Q: Which surface does the binder cover on this target, the FAD assembly factor SdhE from Rhodospirillales?

The target sequence is MDEFRKRLLYKASHRGMKEADRLIGDFALARIGTLSESQLTSFDLLLDESDNDLLKWIMEREEVPEWVDSNLITEIINFNKEQ

The starting minibinder, 94 residues long, is SEEEEKEKLYKELEKQMDELLAEGKELLKQLKENAGDPEKVKKIKKKAYKVLKKMQRVILKMAQNGLDIDELVAKYRKFKRELFALIKEIEAKQ

Modelled complex:
């Protein structure tokens, strides 16, 4: 696995909130190796968002803002529902 | 050649990003000038969010074509930080 995927996996798994570590980290652990280059870039930008915002979107408590990749959020939601 | 085509695409996308950054800077100015008018602030925020989305699309197109995205990502992140810091300041005074 290349260095970029390794860094994103680490960042996704070390958020500081248990639920964020689980929901986002588990997705990254399963999918980081198969994401396309554009999906990796979108994921990198998504990880700039706060844990609280990410959790609100993943738990479907708020609509995803216009600048956030809603397709990637949906993939994370669906991954965690299938666990 | 493939390298020449990638270099041409990189310059085109860099130009698109620079144009979006110029648009973004104008919107920051408009936010400052209209900070006392909540309805205008709301409209300008919507325009700024669309600019953020367009910047992401440029960066994603670079990534899809195997181009180095680091400079454009840095410009995007800088603009985004400036935008949200300004919005936070304006809305704290409302």
């Amino acid at each position: 696995m290349d260095e970029f995927r390794k860094r994103l996996l680490y960042k996704a798994s070390h958020r500081g909130m248990k639920e964020a570590d689980r929901l986002i980290g588990d997705f990254a652990l399963a999918r980081i190796g198969t994401l396309s280059e554009s999906q990796l870039t979108s994921f990198d930008l998504l990880l700039d968002e706060s844990d609280n915002d990410l959790l609100k979107w993943i738990m479907e408590r708020e609509e995803v803002p216009e600048w956030v990749d809603s397709n990637l959020i949906t993939e994370i939601i669906n991954f965690n529902k299938e666990q | 050649s493939e390298e020449e085509e990638k270099e041409k695409l990189y310059k085109e996308l860099e130009k698109q990003m620079d144009e979006l950054l110029a648009e973004g800077k104008e919107l920051l100015k408009q936010l400052k000038e209209n900070a006392g008018d909540p309805e205008k602030v709301k409209k300008i925020k919507k325009k700024a969010y669309k600019v953020l989305k367009k910047m992401q699309r440029v960066i994603l197109k670079m990534a899809q074509n195997g181009l180095d995205i680091d400079e454009l990502v840095a410009k995007y992140r800088k603009f985004k930080r400036e935008l949200f810091a300004l919005i936070k300041e304006i809305e704290a005074k409302q």

A: It covers a largely acidic surface: a helical stretch from target Glu37 to Asp48, with Leu45 as a hydrophobic spot, and loop residues including Glu49, Glu66 and Trp67. The binder meets it with its second and third helices. All the structures and outcomes here are computed predictions, plausible but unconfirmed by measurement.

Q: The first round changes glutamine 56 to methionine in binder helix 2. The glutamine rests against target Leu45 and hydrogen-bonds to the backbone of Trp67. Does predicted binding go down?

A: No, it goes up, and this variant becomes the template, the best design so far, on which further changes are made. Met56 keeps the Leu45 contact but loses the hydrogen bond, and binder Lys80 comes away from target Trp67. A flexible, nonpolar side chain probably suits the leucine well enough to outweigh both losses.

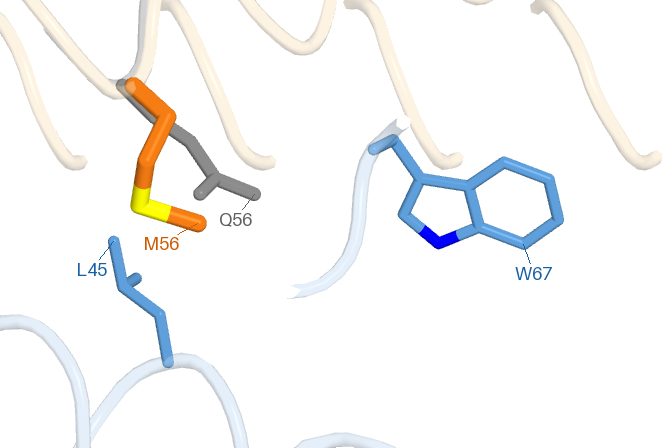
Glutamine 56 to methionine, with the old side chain gray, the new one orange, and target Leu45 and Trp67 blue. The close-ups each come from a single predicted structure, whose polar contacts are dashed; only those that persist from model to model count as bonds in the text.

Q: Binder Met17, in helix 1, has no lasting contact with the target. Would methionine 17 to phenylalanine be a gain or a loss for binding?

A: A predicted gain, so it joins the template. Phe17 has no lasting target contact either, and the interface does not explain the result. It may improve the binder's own packing.

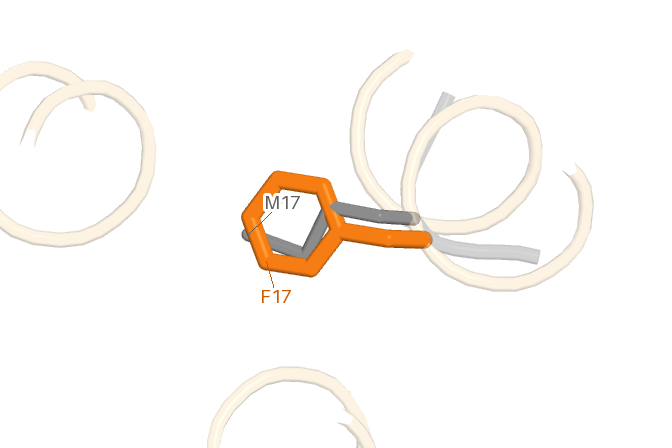
Methionine 17 to phenylalanine, with no target residue near enough to show.

Q: Binder Lys53, in helix 2, lies against target Glu66. Is binding diminished on changing lysine 53 to arginine?

A: No, it is predicted to be about the same, and the template keeps lysine. Arg53 still meets Glu66, reaches target Trp67 and forms a salt bridge with Asp69. Those additions may only repay the cost of displacing water and fixing a long side chain in place.

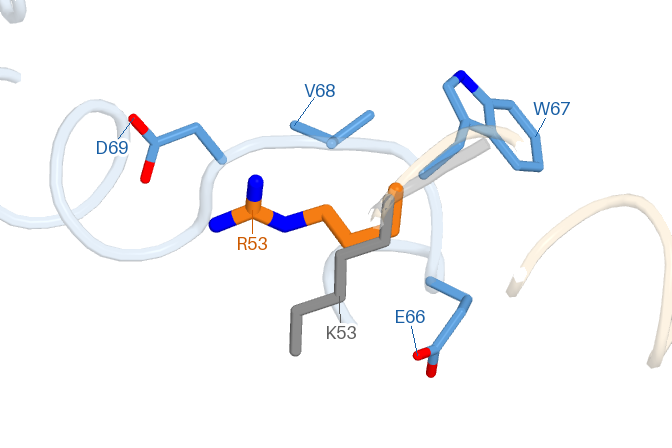
Lysine 53 to arginine, with target Glu66, Trp67, Val68 and Asp69.

Q: Binder Val73, in helix 3, only grazes target Leu45. After changing valine 73 to alanine, does binding go down?

A: Yes, predicted binding falls sharply. Ala73 makes no persistent target contact, although binder Ala63 now meets target Thr41. The valine may fill space that supports the helices or neighboring interface residues, so a faint contact need not mean a dispensable residue.

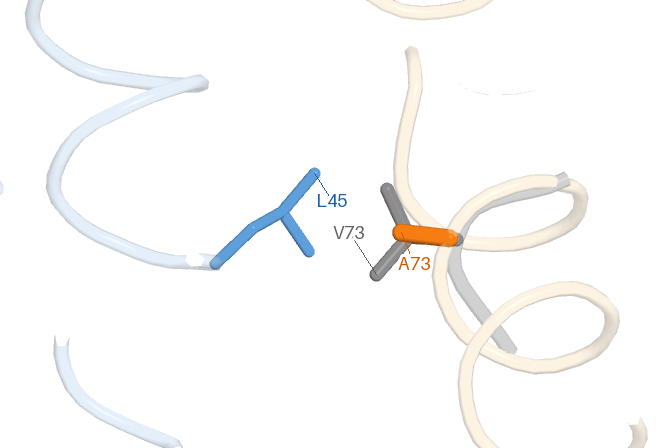
Valine 73 to alanine, with target Leu45.

Q: Binder Met56 sits against target Leu45. Would methionine 56 to histidine be a gain or a loss?

A: A large predicted loss. His56 touches Leu45 and restores the hydrogen bond to the target's Trp67 backbone, while binder Gln64 gains contact with target Ser38. Both polar residues tried at 56 make that bond and trail methionine, suggesting that nonpolar fit matters more here.

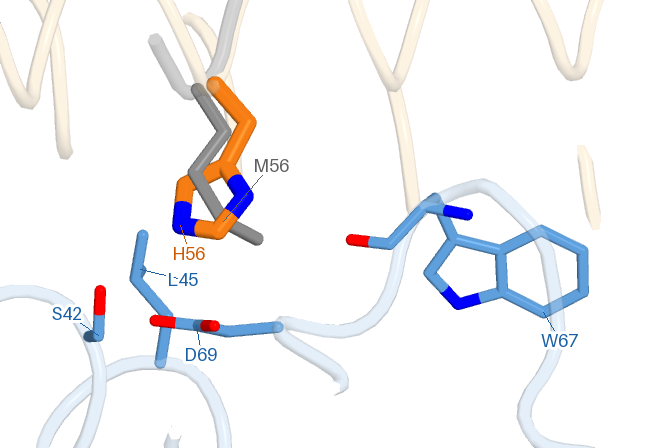
Methionine 56 to histidine, with target Ser42, Leu45, Trp67 and Asp69.

Q: Binder Ala63, in helix 2, lightly brushes target Glu37, Ser38 and Thr41. Is binding diminished by alanine 63 to histidine?

A: Yes, greatly diminished in the prediction. His63 presses against Glu37 and hydrogen-bonds to its backbone and to Thr41, while binder Gln64 gains packing and a hydrogen bond with target Ser38. Despite these bonds, the ring may be too bulky for such a close approach.

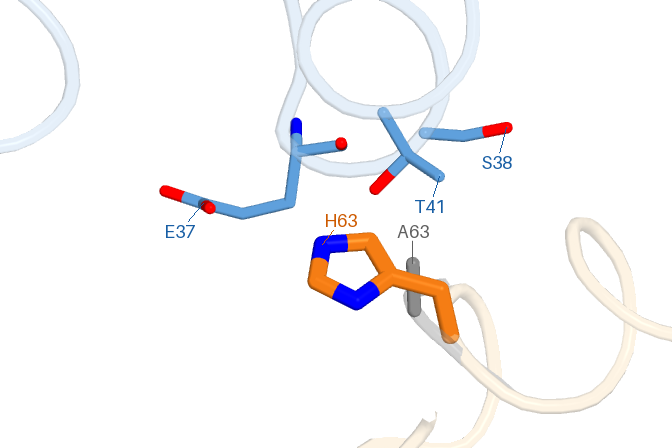
Alanine 63 to histidine, with target Glu37, Ser38 and Thr41.

Q: Binder Lys80, in helix 3, forms a salt bridge with target Glu49. After lysine 80 to tyrosine, does binding go down?

A: Yes, it is expected to drop steeply. The variant cannot be placed reliably on the target, so its contacts are unknown. Removing a positive charge beside Glu49 is a likely cause, though the ring's bulk could contribute.

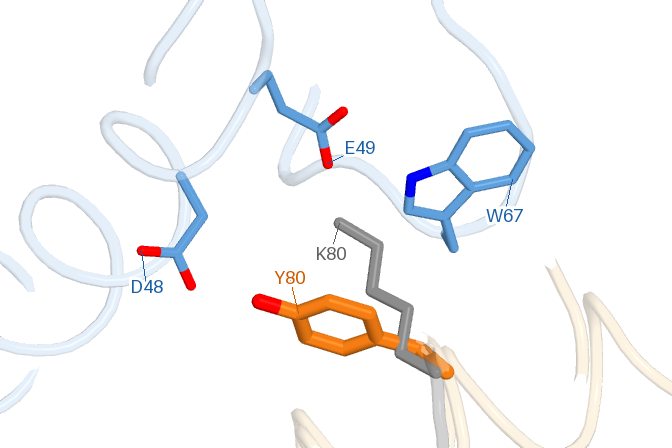
Lysine 80 to tyrosine, overlaid on the template's pose, with target Asp48, Glu49 and Trp67.

Q: Binder Leu60, in helix 2, covers target Thr41 and Ser42. Would leucine 60 to glutamine be a gain or a loss?

A: Neither, as modelled, so leucine stays. Gln60 keeps only the Thr41 contact, and binder Ala63 picks up target Glu37. This small, polar patch seems to accept a medium-sized side chain of either polarity.

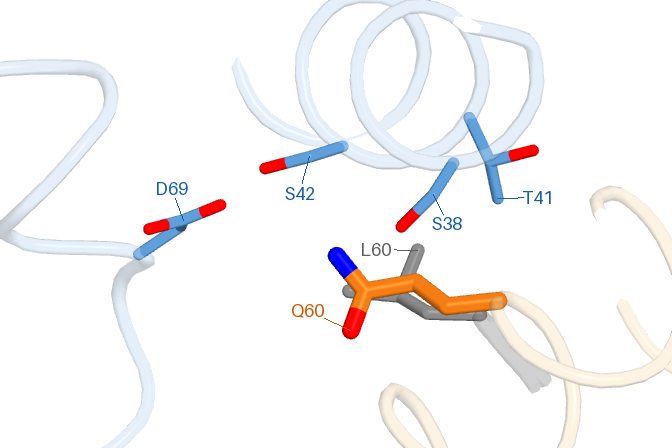
Leucine 60 to glutamine, with target Ser38, Thr41, Ser42 and Asp69.

Q: Binder Phe84, in helix 3, leans on target Trp67. Is binding diminished by phenylalanine 84 to glutamate?

A: Yes, computed binding is much weaker. Glu84 loses the tryptophan contact and puts a negative charge near target Glu49. Lost aromatic packing and charge repulsion probably both count.

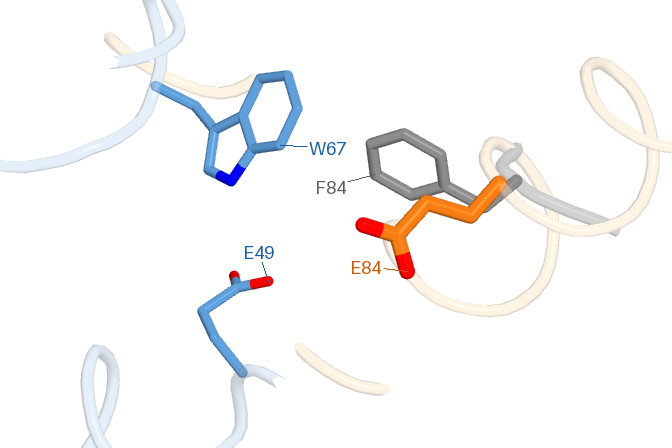
Phenylalanine 84 to glutamate, with target Glu49 and Trp67.

Q: Returning to binder Leu60, over target Thr41 and Ser42, does binding go down after leucine 60 to tyrosine?

A: Yes, a long way down in the prediction. Tyr60 touches both residues and hydrogen-bonds to Ser42, while binder Ala63 and Gln64 gain contacts with target Glu37 and Ser38, respectively. The contacts alone do not explain the loss. Since glutamine is tolerated, the large, rigid ring is a likelier problem than polarity.

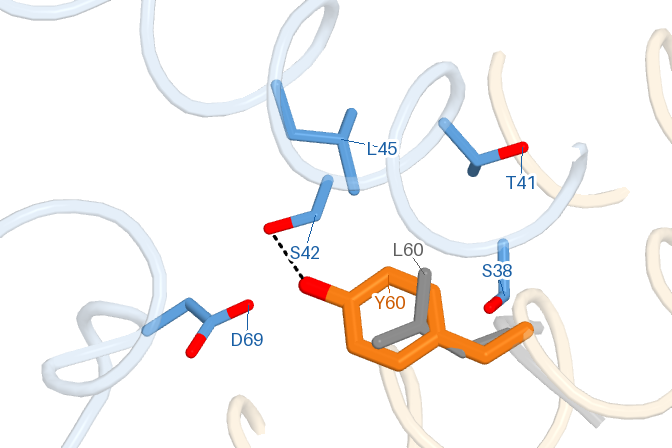
Leucine 60 to tyrosine, with target Ser38, Thr41, Ser42, Leu45 and Asp69.

Q: Binder Leu52, in helix 2, nestles against target Trp67. Would leucine 52 to methionine be a gain or a loss?

A: A predicted loss. Met52 still touches Trp67, so the difference may lie in shape: branched leucine could fit the ring better and give up less freedom on binding.

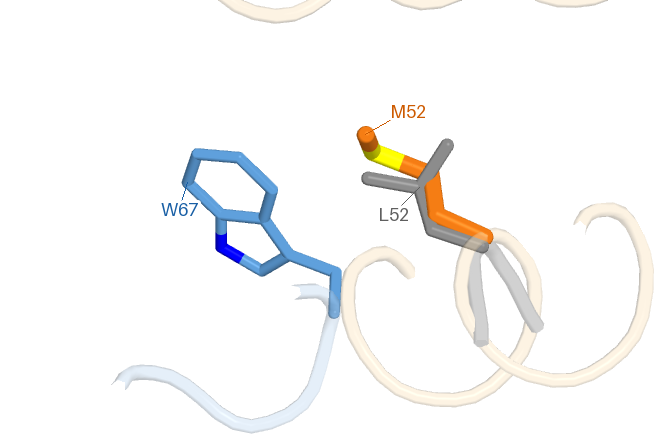
Leucine 52 to methionine, with target Trp67.

Q: Binder Ile69, in helix 3, contacts target Thr41. Is binding diminished by isoleucine 69 to threonine?

A: No, predicted binding is enhanced, and Thr69 enters the template alongside Phe17 and Met56. It only skims Thr41, so added contact does not account for the gain. A smaller, more polar residue may sit more comfortably beside this polar part of the target.

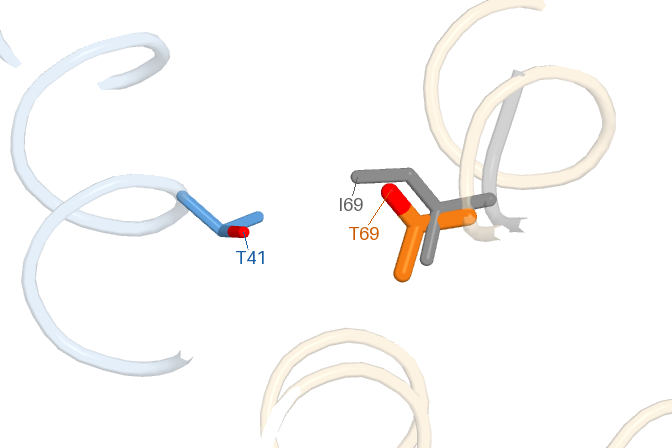
Isoleucine 69 to threonine, with target Thr41.

Q: Binder Arg77, in helix 3, forms salt bridges with target Asp44 and Asp48 and lies against Leu45, though the target's positive Lys11 is close. After arginine 77 to glutamate, does binding go down?

A: Yes, it is predicted to fall heavily. No dependable bound arrangement emerges, leaving the new contacts uncertain. An acid facing two aspartates would probably turn attraction into repulsion, beyond anything Lys11 could offset.

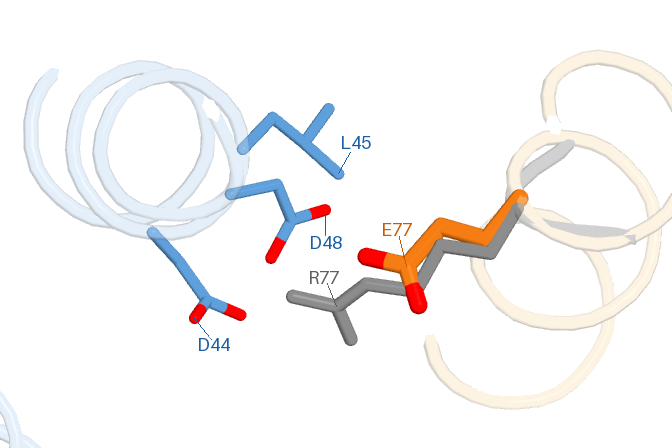
Arginine 77 to glutamate, overlaid on the template's pose, with target Asp44, Leu45 and Asp48.

Q: In the current template, binder Ala63 rests on target Ser38. Would alanine 63 to leucine be a gain or a loss?

A: A large loss, as computed. Leu63 reaches target Ser38 and Thr41, but binder Leu60 lifts off Thr41 and Ser42, and binder Lys50 leaves target Glu66. With histidine and leucine both faring badly, extra bulk at 63 appears to disturb how the helix sits.

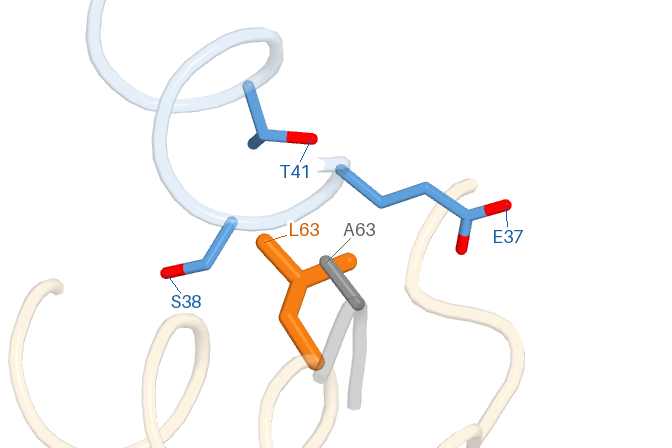
Alanine 63 to leucine, with target Glu37, Ser38 and Thr41.

Q: Binder Lys50, in helix 2, touches target Glu66. Is binding diminished by lysine 50 to histidine?

A: No, predicted binding is essentially undiminished, and the template is unchanged. His50 keeps the contact and adds a hydrogen bond to Glu66, which may be worth little where water competes for the same groups.

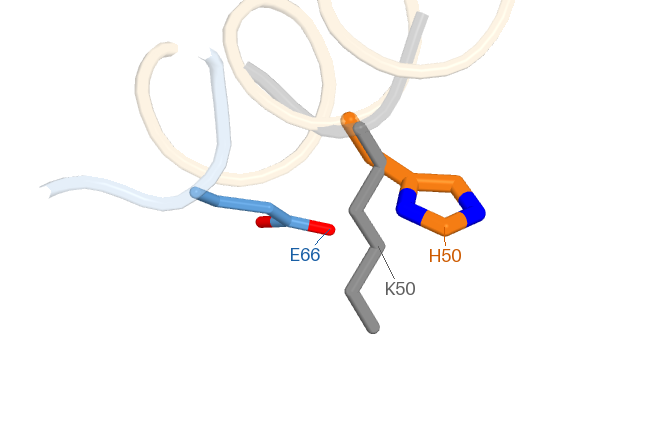
Lysine 50 to histidine, with target Glu66.

Q: Binder Tyr49, in helix 2, lies against target Trp67. After tyrosine 49 to asparagine, does binding go down?

A: No, it stays roughly level in the prediction, and tyrosine is retained. Asn49 still meets Trp67, although binder Lys50 loses touch with target Glu66. An aromatic ring seems unnecessary at this position.

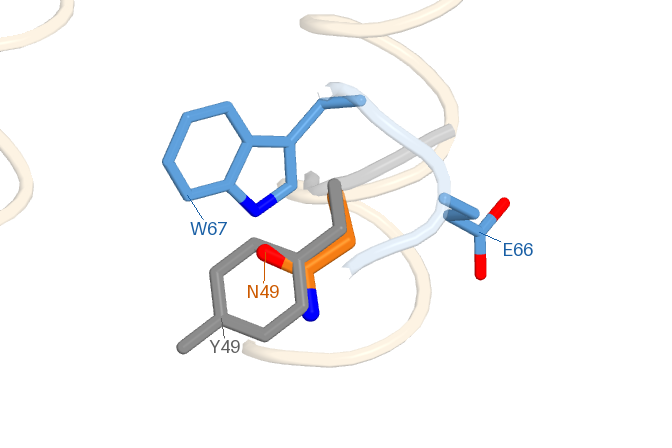
Tyrosine 49 to asparagine, with target Glu66 and Trp67.

Q: Binder Arg77 pairs with target Asp44 and Asp48 and touches Leu45. Would arginine 77 to glutamine be a gain or a loss?

A: A large predicted loss. Gln77 touches Asp48 but has neither salt bridge nor the Leu45 contact. Elsewhere, binder Met56 gains target Trp67 and binder Lys50 loses target Glu66. Because a neutral replacement also suffers, arginine's positive charge, perhaps with its reach, appears important in itself.

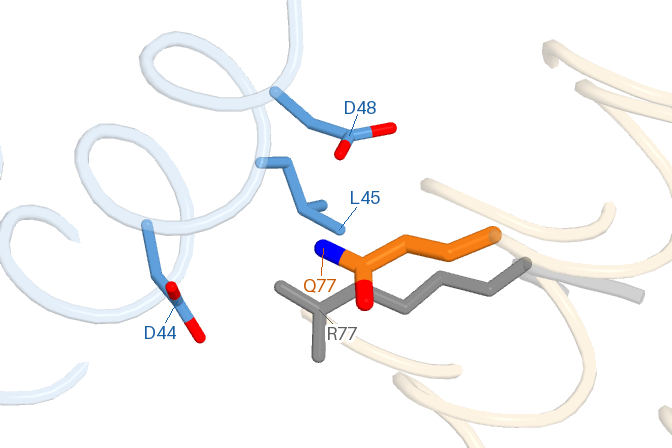
Arginine 77 to glutamine, with target Asp44, Leu45 and Asp48.

Q: Which design comes out best overall?

A: The one combining glutamine 56 to methionine, methionine 17 to phenylalanine and isoleucine 69 to threonine. Its predicted binding is far better than the starting design's, and its interface is modelled with confidence.

Its sequence is SEEEEKEKLYKELEKQFDELLAEGKELLKQLKENAGDPEKVKKIKKKAYKVLKKMMRVILKMAQNGLDTDELVAKYRKFKRELFALIKEIEAKQ

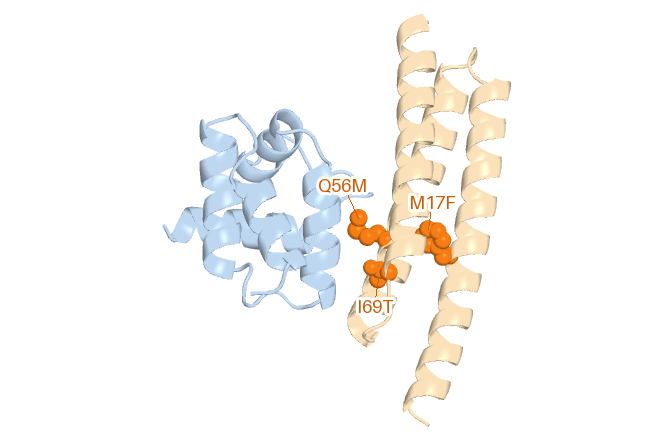
The whole final complex, with the target pale blue, the binder pale orange and side chains that differ from the start as orange spheres.

Q: What does this target want from a binder?

A: The predictions favor positive charges facing its acids: binder Arg77 at target Asp44 and Asp48, and binder Lys80 at target Glu49. They also favor well-fitted nonpolar side chains, with binder Met56 and Val73 by target Leu45, and binder Leu52 and Phe84 against target Trp67. Binder Tyr76 also covers Leu45, but no round tests it.

Near target Ser38, Thr41 and Ser42, modest size does best in the binder: alanine at 63, leucine or glutamine at 60, and threonine over isoleucine at 69. Phenylalanine is favored at 17, away from the interface, while 49, 50 and 53 tolerate the replacements tried without benefit.

The predictions argue against acids at binder positions 77 and 84, removing the charge at 77 or 80, adding bulk at 60 or 63, shrinking 73, and trading nonpolar fit at 56 for a hydrogen bond.